Design review of a minibinder for an Algoriphagus WxcM-like C-terminal domain

The binder covered a surface of loops and short helices on the WxcM-like C-terminal domain from Algoriphagus, a mixture of aromatic, aliphatic and charged side chains. The starting design was a 64-residue minibinder that met this surface with two helices. All structures and outcomes here were computed, so each effect on binding is a plausible prediction that has not been measured.

Target sequence: MATTELNNKRLEYHAPWQIEIPGHANESGSVHFWENFQLFPNGVLRCFWISGVKEGESRGNHAHWQESQVIVSIAGKLEIKVIGLDGNTTVFILERPGVGLYIPPLNWIEIHFSADAVLLGLGDRAFSEADYIRDKNYFGSLQ

Starting binder sequence: SPVEAELAKMKAEHDAVQEGYYEQMDEIKASGGSQEEFNKVNQEMLEAKIAYYDARPEFKKANQ

Structure prediction before any mutation:
Amino acid sequence: MATTELNNKRLEYHAPWQIEIPGHANESGSVHFWENFQLFPNGVLRCFWISGVKEGESRGNHAHWQESQVIVSIAGKLEIKVIGLDGNTTVFILERPGVGLYIPPLNWIEIHFSADAVLLGLGDRAFSEADYIRDKNYFGSLQ
Amino acid sequence: SPVEAELAKMKAEHDAVQEGYYEQMDEIKASGGSQEEFNKVNQEMLEAKIAYYDARPEFKKANQ
Repeated sequence: MATTELNNKRLEYHAPWQIEIPGHANESGSVHFWENFQLFPNGVLRCFWISGVKEGESRGNHAHWQESQVIVSIAGKLEIKVIGLDGNTTVFILERPGVGLYIPPLNWIEIHFSADAVLLGLGDRAFSEADYIRDKNYFGSLQ
Repeated sequence: SPVEAELAKMKAEHDAVQEGYYEQMDEIKASGGSQEEFNKVNQEMLEAKIAYYDARPEFKKANQ
């Protein structure tokens, strides 16, 4: 019953959406944290961060078959272009650590960095190269 | 149409296969199974998902 309902939800394509990252901030600084077991029922299985990217250069340029990710800008600004399995293109701007982007599987992402940007990524699967879709035309053919 | 009906059947079969893999993964988690067991099921699930998504464009193209 509950397991079947969870499996059915996990079988559907979902477009990314912006989420709040809980935290506290004052004039002396801030703390933010991830404890969301609704989005990540098995917790965070990998995390990564990207810094030092020259302004205007991109990262990402792939989709995932099974991994869901949360992307947060812990410094600077990220512009995230998403092309979904549904064919829609959406652009998200992340520019503070209290706002993240939840990216379910089968969403192609391209990420542009401001000069000072630092991206934090959280994933719900262990690293697997087989999980990557790196050919954009191939991704487009899957619709 | 007959094409749409067959695509719906392919999806229903794919969903059933994926549900079976999710059930296996849930059982591994509940029994305290290893990450290696989980990864093996995840890999099989991935292969089935790729096969399904590859089959759809080929079927559509063959029936234009």

The binder's first helix lay against target Asn7, Arg10 and Leu11 and reached Asn42. Its second helix ran from target Arg125 and Gln66, across Trp65, to Tyr138, Leu142 and Gln143. Each variant was made from the running best and compared with it, and every edit refers to a binder position.

1. Asp26Thr was predicted to make the binder much less potent than the starting design. Asp26, on the first helix, had formed a salt bridge with target Arg10, and the variant could not be placed with confidence. Losing the negative charge may have removed a useful attraction.

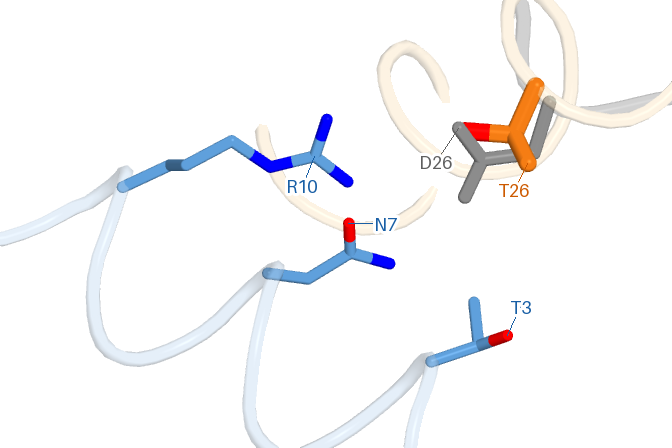
Asp26Thr laid onto the earlier pose near target Thr3, Asn7 and Arg10, with the old side chain gray, the new one orange and target residues blue. In every panel, a dashed line is a polar contact in that particular model; the text follows the consensus of the predictions, so the two can differ.

2. As a variant of the running best, Tyr22Glu was a far weaker predicted binder. The first-helix tyrosine had rested against target Arg10 and Leu11, and no reliable pose emerged without it. Glutamate can pair with arginine, but it probably could not replace the ring's broad packing surface.

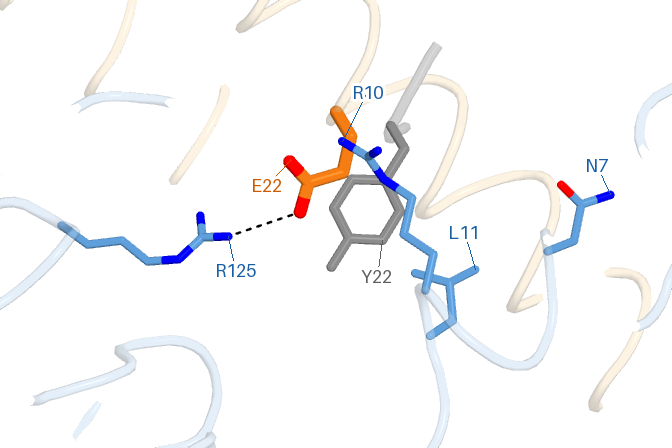
Tyr22Glu with target Asn7, Arg10, Leu11 and Arg125.

3. Leu46Met underperformed the running best by a wide computed margin. Leu46, on the second helix, had nestled against target Trp65, Gln66 and Ala130, whereas the variant's placement was uncertain. Methionine is also hydrophobic, so the site may need leucine's compact, branched shape.

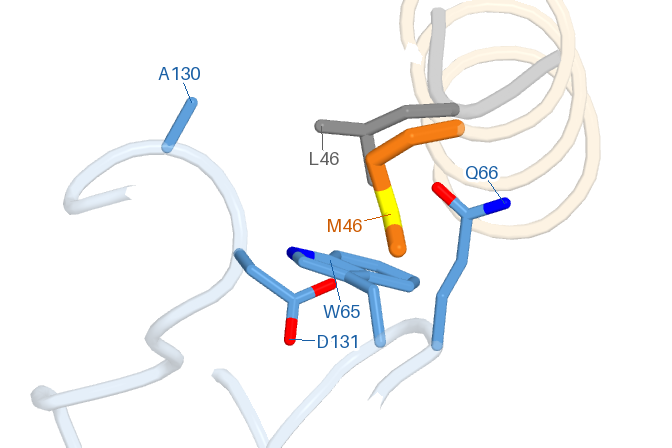
Leu46Met laid onto the earlier pose beside target Trp65, Gln66, Ala130 and Asp131.

4. Ile50Phe was flagged as probably much looser in the model than the running best. One helical turn beyond Leu46, Ile50 had also leaned on target Trp65. The variant had no dependable pose, possibly because a rigid aromatic ring was too bulky there.

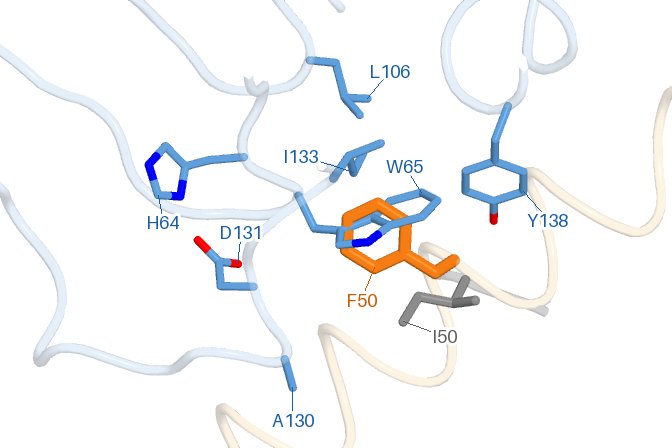
Ile50Phe laid onto the earlier pose among target residues including Trp65, Ile133 and Tyr138.

5. Introduced into the running best, Arg56His produced a large predicted loss in binding. Late in the second helix, Arg56 had hydrogen-bonded to the backbone of target Leu142 and Gln143. No trustworthy complex was obtained with histidine, which is shorter, usually neutral and perhaps unable to reach those groups.

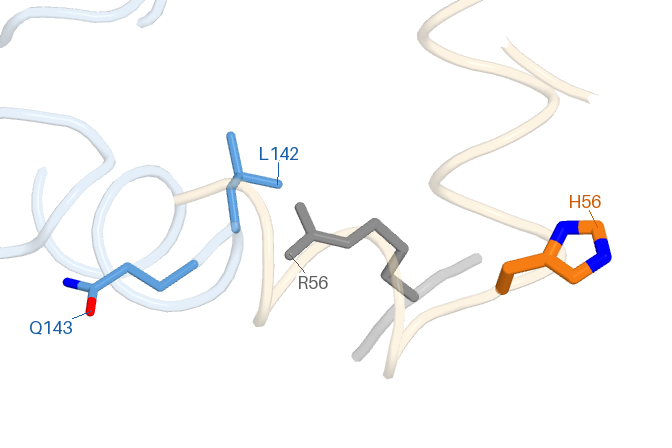
Arg56His laid onto the earlier pose next to target Leu142 and Gln143.

6. Asp15Thr was predicted to make the binder more potent. On the first helix, Asp15 had packed against target Leu11, while threonine only grazed it. Removing a charge beside a hydrophobic residue might have helped, but the contacts did not explain the gain. This variant became the running best.

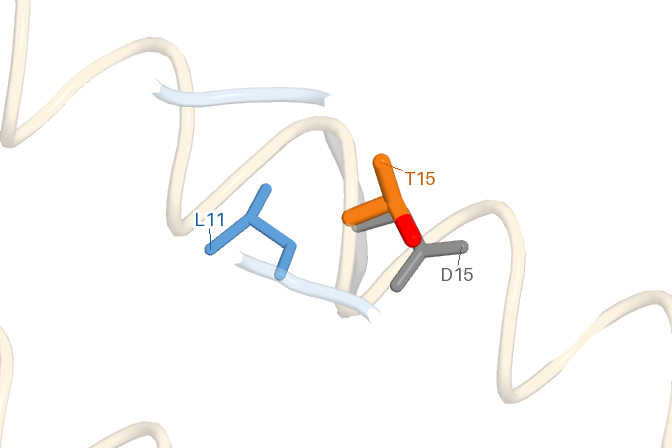
Asp15Thr beside target Leu11.

7. The Leu46Glu variant was a much weaker predicted binder than the running best. Leucine's fit against target Trp65, Gln66 and Ala130 gave way to an unresolved pose. Burying a carboxylate there would probably be costly, although the methionine result suggested that shape mattered too.

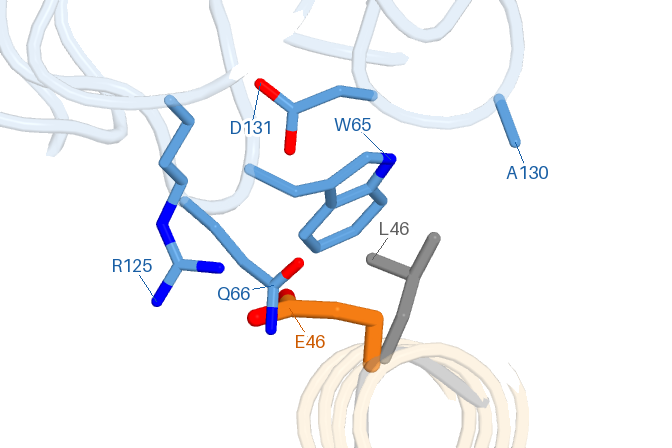
Leu46Glu laid onto the earlier pose near target Trp65, Gln66, Arg125, Ala130 and Asp131.

8. The set Asn42Thr, Met45Glu and Lys49Val fell far short of the running best in prediction. On the second helix, Thr42 merely packed against target Arg125, where asparagine had made a hydrogen bond. Met45 had skimmed target Gln66, whereas Glu45 packed and hydrogen-bonded there and formed a salt bridge with Arg125. Val49 only brushed target Trp65 and Gln66, losing lysine's packing on Trp65 and its bond to that residue's backbone. The new polar contacts apparently did not offset the losses, though no single edit could be blamed.

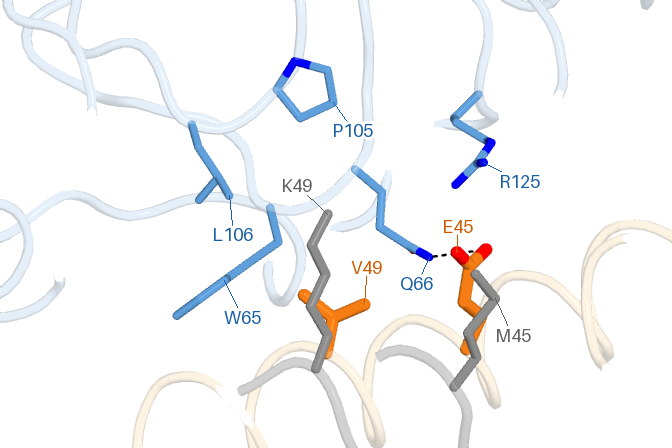
Lys49Val and Met45Glu with target Trp65, Gln66, Pro105, Leu106 and Arg125.

9. Tyr53Ile was flagged as likely to bind far more loosely than the running best. Tyr53, on the second helix, had spanned target Trp65, Leu85 and Leu106, and the variant found no convincing position. A smaller aliphatic side chain probably could not cover this hydrophobic patch as the ring had.

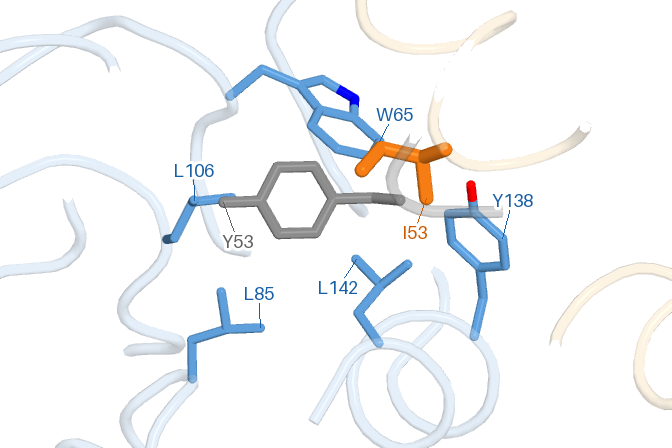
Tyr53Ile with target Trp65, Leu85, Leu106, Tyr138 and Leu142.

10. In the running best, Leu46Ser caused a steep drop in predicted binding and left the pose in doubt. Small, polar serine presumably left empty the space that leucine had filled against target Trp65, Gln66 and Ala130. Flexible, charged and small replacements had now all fared poorly here.

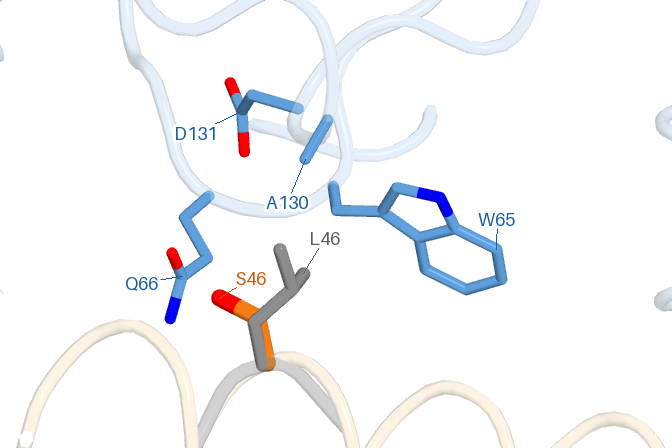
Leu46Ser laid onto the earlier pose beside target Trp65, Gln66, Ala130 and Asp131.

11. Together, Tyr22Trp, Lys49Glu and Ile50Val were predicted to make the binder less potent than the running best. Tyr22 had contacted target Asn7 and Leu11, while tryptophan contacted Asn7 and Arg10. Glu49 still lay against target Trp65 but, lacking lysine's amine, lost the hydrogen bond to its backbone. Val50 kept isoleucine's Trp65 contact with one carbon fewer. Any of these changes could have contributed.

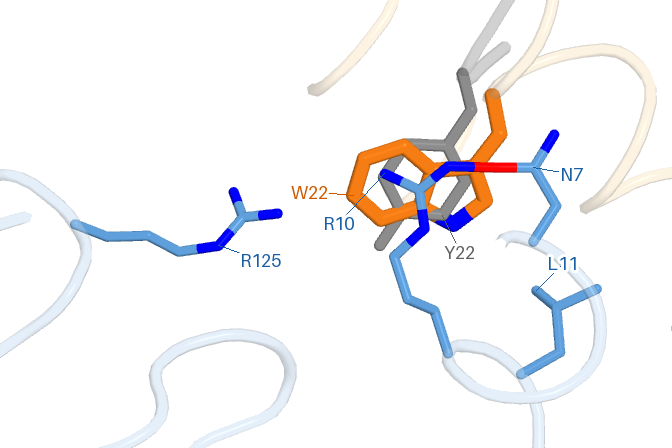
Tyr22Trp with target Asn7, Arg10, Leu11 and Arg125.

12. The variant carrying Gln18Met, Asp26His and Asp54Ile was a weaker predicted binder than the running best. On the first helix, Met18 packed against target Leu11 as glutamine had. Asp26 had only grazed target Thr3 and Asn7 in this running best, so its salt bridge was not a constant feature, and His26 made no lasting contact. On the second helix, Ile54 scarcely reached target Tyr138, to which aspartate had hydrogen-bonded. That lost bond was a plausible cause, but it was not tested alone.

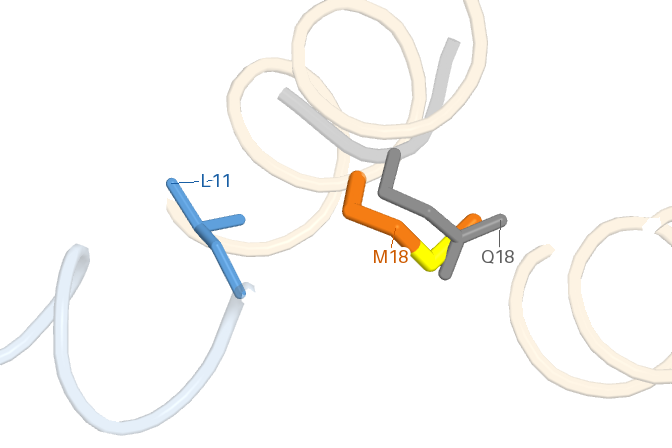
Gln18Met beside target Leu11.

13. The set Glu23Ser, Lys29Arg and Lys49Pro stood far below the running best in predicted binding, with no credible pose. On the first helix, Glu23 had made no stable target contact and Lys29 had just brushed target Asn42. Lys49 had both packed against target Trp65 and bonded to its backbone. Proline cannot make that bond and tends to disrupt helices, making it the likeliest, though unproven, cause.

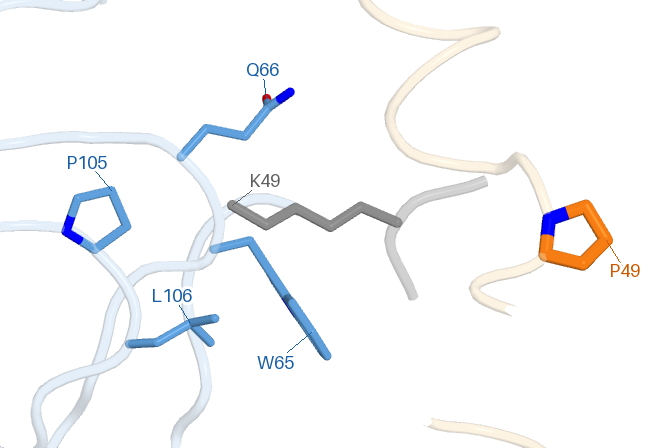
Lys49Pro laid onto the earlier pose near target Trp65, Gln66, Pro105 and Leu106.

14. Leu46Ser, Ile50Tyr and Arg56Val were jointly flagged as probably much looser than the running best, and their pose could not be settled. Leu46 and Ile50 had both rested on target Trp65, while Arg56 had only skimmed target Leu142 in this background. Leu46Ser alone had already caused a large predicted loss, so little could be learned about the other two edits.

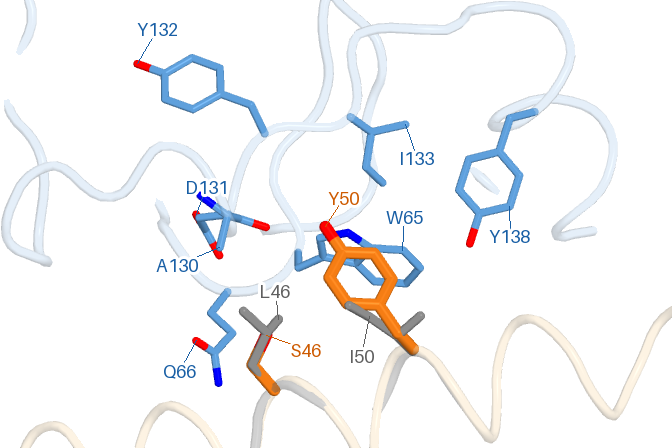
Leu46Ser and Ile50Tyr laid onto the earlier pose among target residues including Trp65, Gln66, Ala130 and Tyr138.

15. Introducing Tyr53Leu into the running best sharply reduced predicted binding. Tyrosine's contacts with target Trp65, Leu85 and Leu106 were replaced by an uncertain placement. As with isoleucine, hydrophobicity alone seemed insufficient, suggesting a need for the ring's reach and flat face.

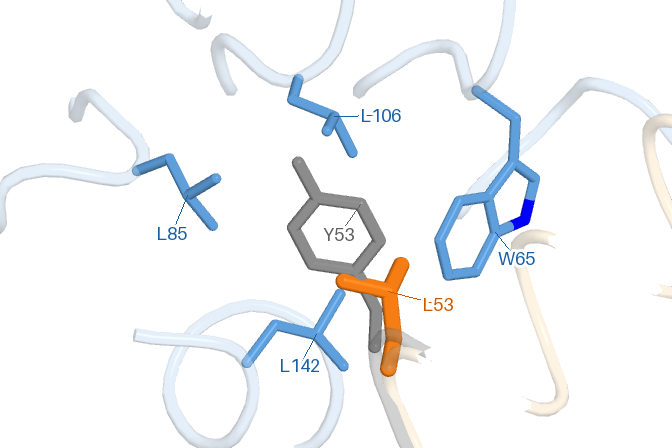
Tyr53Leu with target Trp65, Leu85, Leu106 and Leu142.

16. Thr15Asp, Asn42Asp and Pro57Ile together were predicted to make the binder more potent than the running best. The restored Asp15 grazed target Leu11, as threonine had. At binder position 42, a hydrogen bond to target Arg125 became a salt bridge, and the binder backbone bonded to target Gln66. At the far end of the second helix, Ile57 packed against target Tyr138 and Ser141, where proline had only brushed Ser141 and Leu142. Charge pairing and fuller packing may both have helped, but their shares were not separated. All three edits were carried forward.

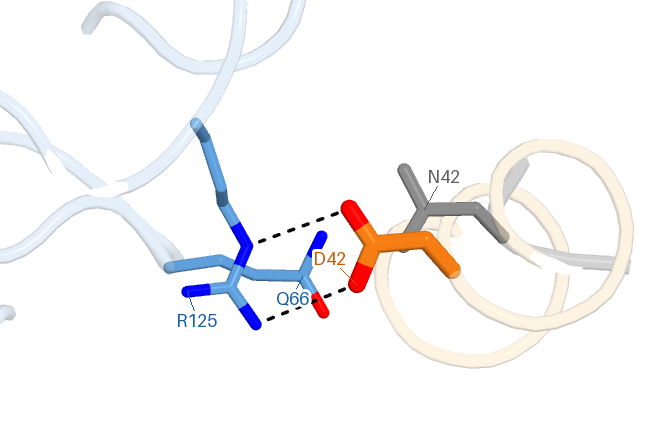
Asn42Asp with target Gln66 and Arg125.

17. As a variant of the new running best, Arg56Leu was a weaker predicted binder. Arginine had hydrogen-bonded to the backbone of target Leu142 and Gln143, whereas leucine held no persistent contact. Binder Lys60 also lost its bond to the Gln143 backbone. Along with the histidine result, this suggested that the target's C-terminal end favored a long, positively charged donor.

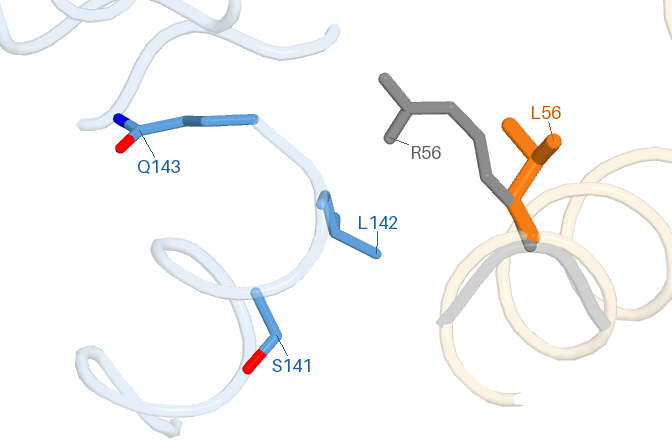
Arg56Leu near target Ser141, Leu142 and Gln143.

18. The set Asp26Glu, Tyr53Leu and Ile57Leu greatly underperformed the running best in the model, and the binder shifted on the target. Glu26 only grazed target Asn42, where aspartate had formed a salt bridge with Arg10. Leu53 kept target Trp65 and Leu106 but traded Leu142 for Leu11, and Leu57 kept Ser141 but traded Tyr138 for Leu142. Binder His14 and Met45 gained packing on target Leu11 and Gln66, respectively. Binder Tyr22 lost target Leu11 and its bond to the Arg10 backbone, and binder Arg56 lost its bond to Gln143. Given its earlier result alone, Tyr53Leu may account for much of the decline.

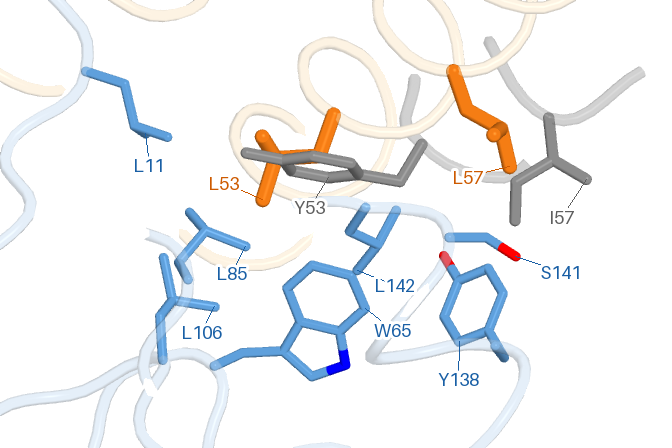
Tyr53Leu and Ile57Leu among target residues including Leu11, Trp65, Leu106, Tyr138 and Leu142.

19. Glu23Ala was flagged as probably tighter in the model than the running best. Neither side chain at this first-helix position held a steady target contact. Elsewhere, binder Lys29 and Phe38 gained packing on target Asn42, and the binder's Leu46 backbone bonded to target Gln66, while binder Tyr22 lost its bond to the target's Arg10 backbone. The effect seemed indirect, perhaps reflecting alanine's preference for helices. The edit was kept.

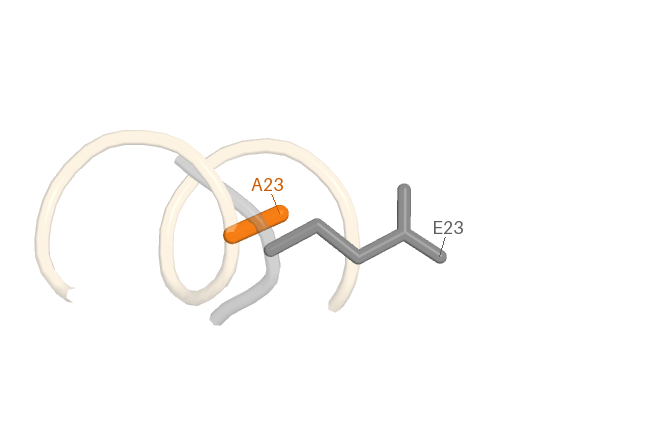
Glu23Ala, with no target residue close enough to be drawn.

The best design overall was variant 19, which differed from the start by Glu23Ala, Asn42Asp and Pro57Ile. It was predicted to bind far better than the starting design, with a confidently modelled interface.

Final binder sequence: SPVEAELAKMKAEHDAVQEGYYAQMDEIKASGGSQEEFNKVDQEMLEAKIAYYDARIEFKKANQ

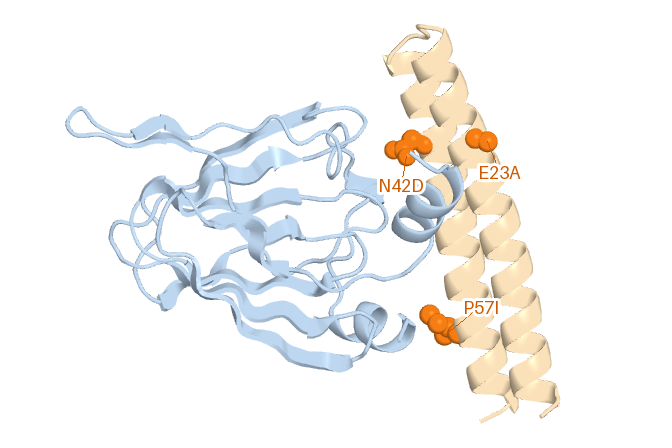
The whole final complex, with the target pale blue, the binder pale orange and the side chains that differ from the start as orange spheres.

Against this target, the predictions favored a closely fitted hydrophobic core around target Trp65. The binder did best with leucine at 46, isoleucine at 50 and tyrosine at 53, the last also covering target Leu106 and Leu142. Lysine at 49 added packing and a bond to the Trp65 backbone. On the first helix, tyrosine at 22 lay over target Arg10 and Leu11.

Around that core, the models favored aspartate at binder position 26 facing target Arg10, and arginine at 56 reaching the backbone of target Leu142 and Gln143. Aspartate at 42 beside target Arg125, and aspartate at 54 and isoleucine at 57 beside target Tyr138, had support only from combined edits. Alanine at 23 helped without touching the target, and position 15 showed no clear contact requirement.

The predictions argued against replacing Leu46, even with methionine, and against an aromatic ring at 50, an aliphatic residue at 53, glutamate at 22 or a shorter, neutral side chain at 56. Every variant that replaced Lys49 also fared worse, although each carried other edits.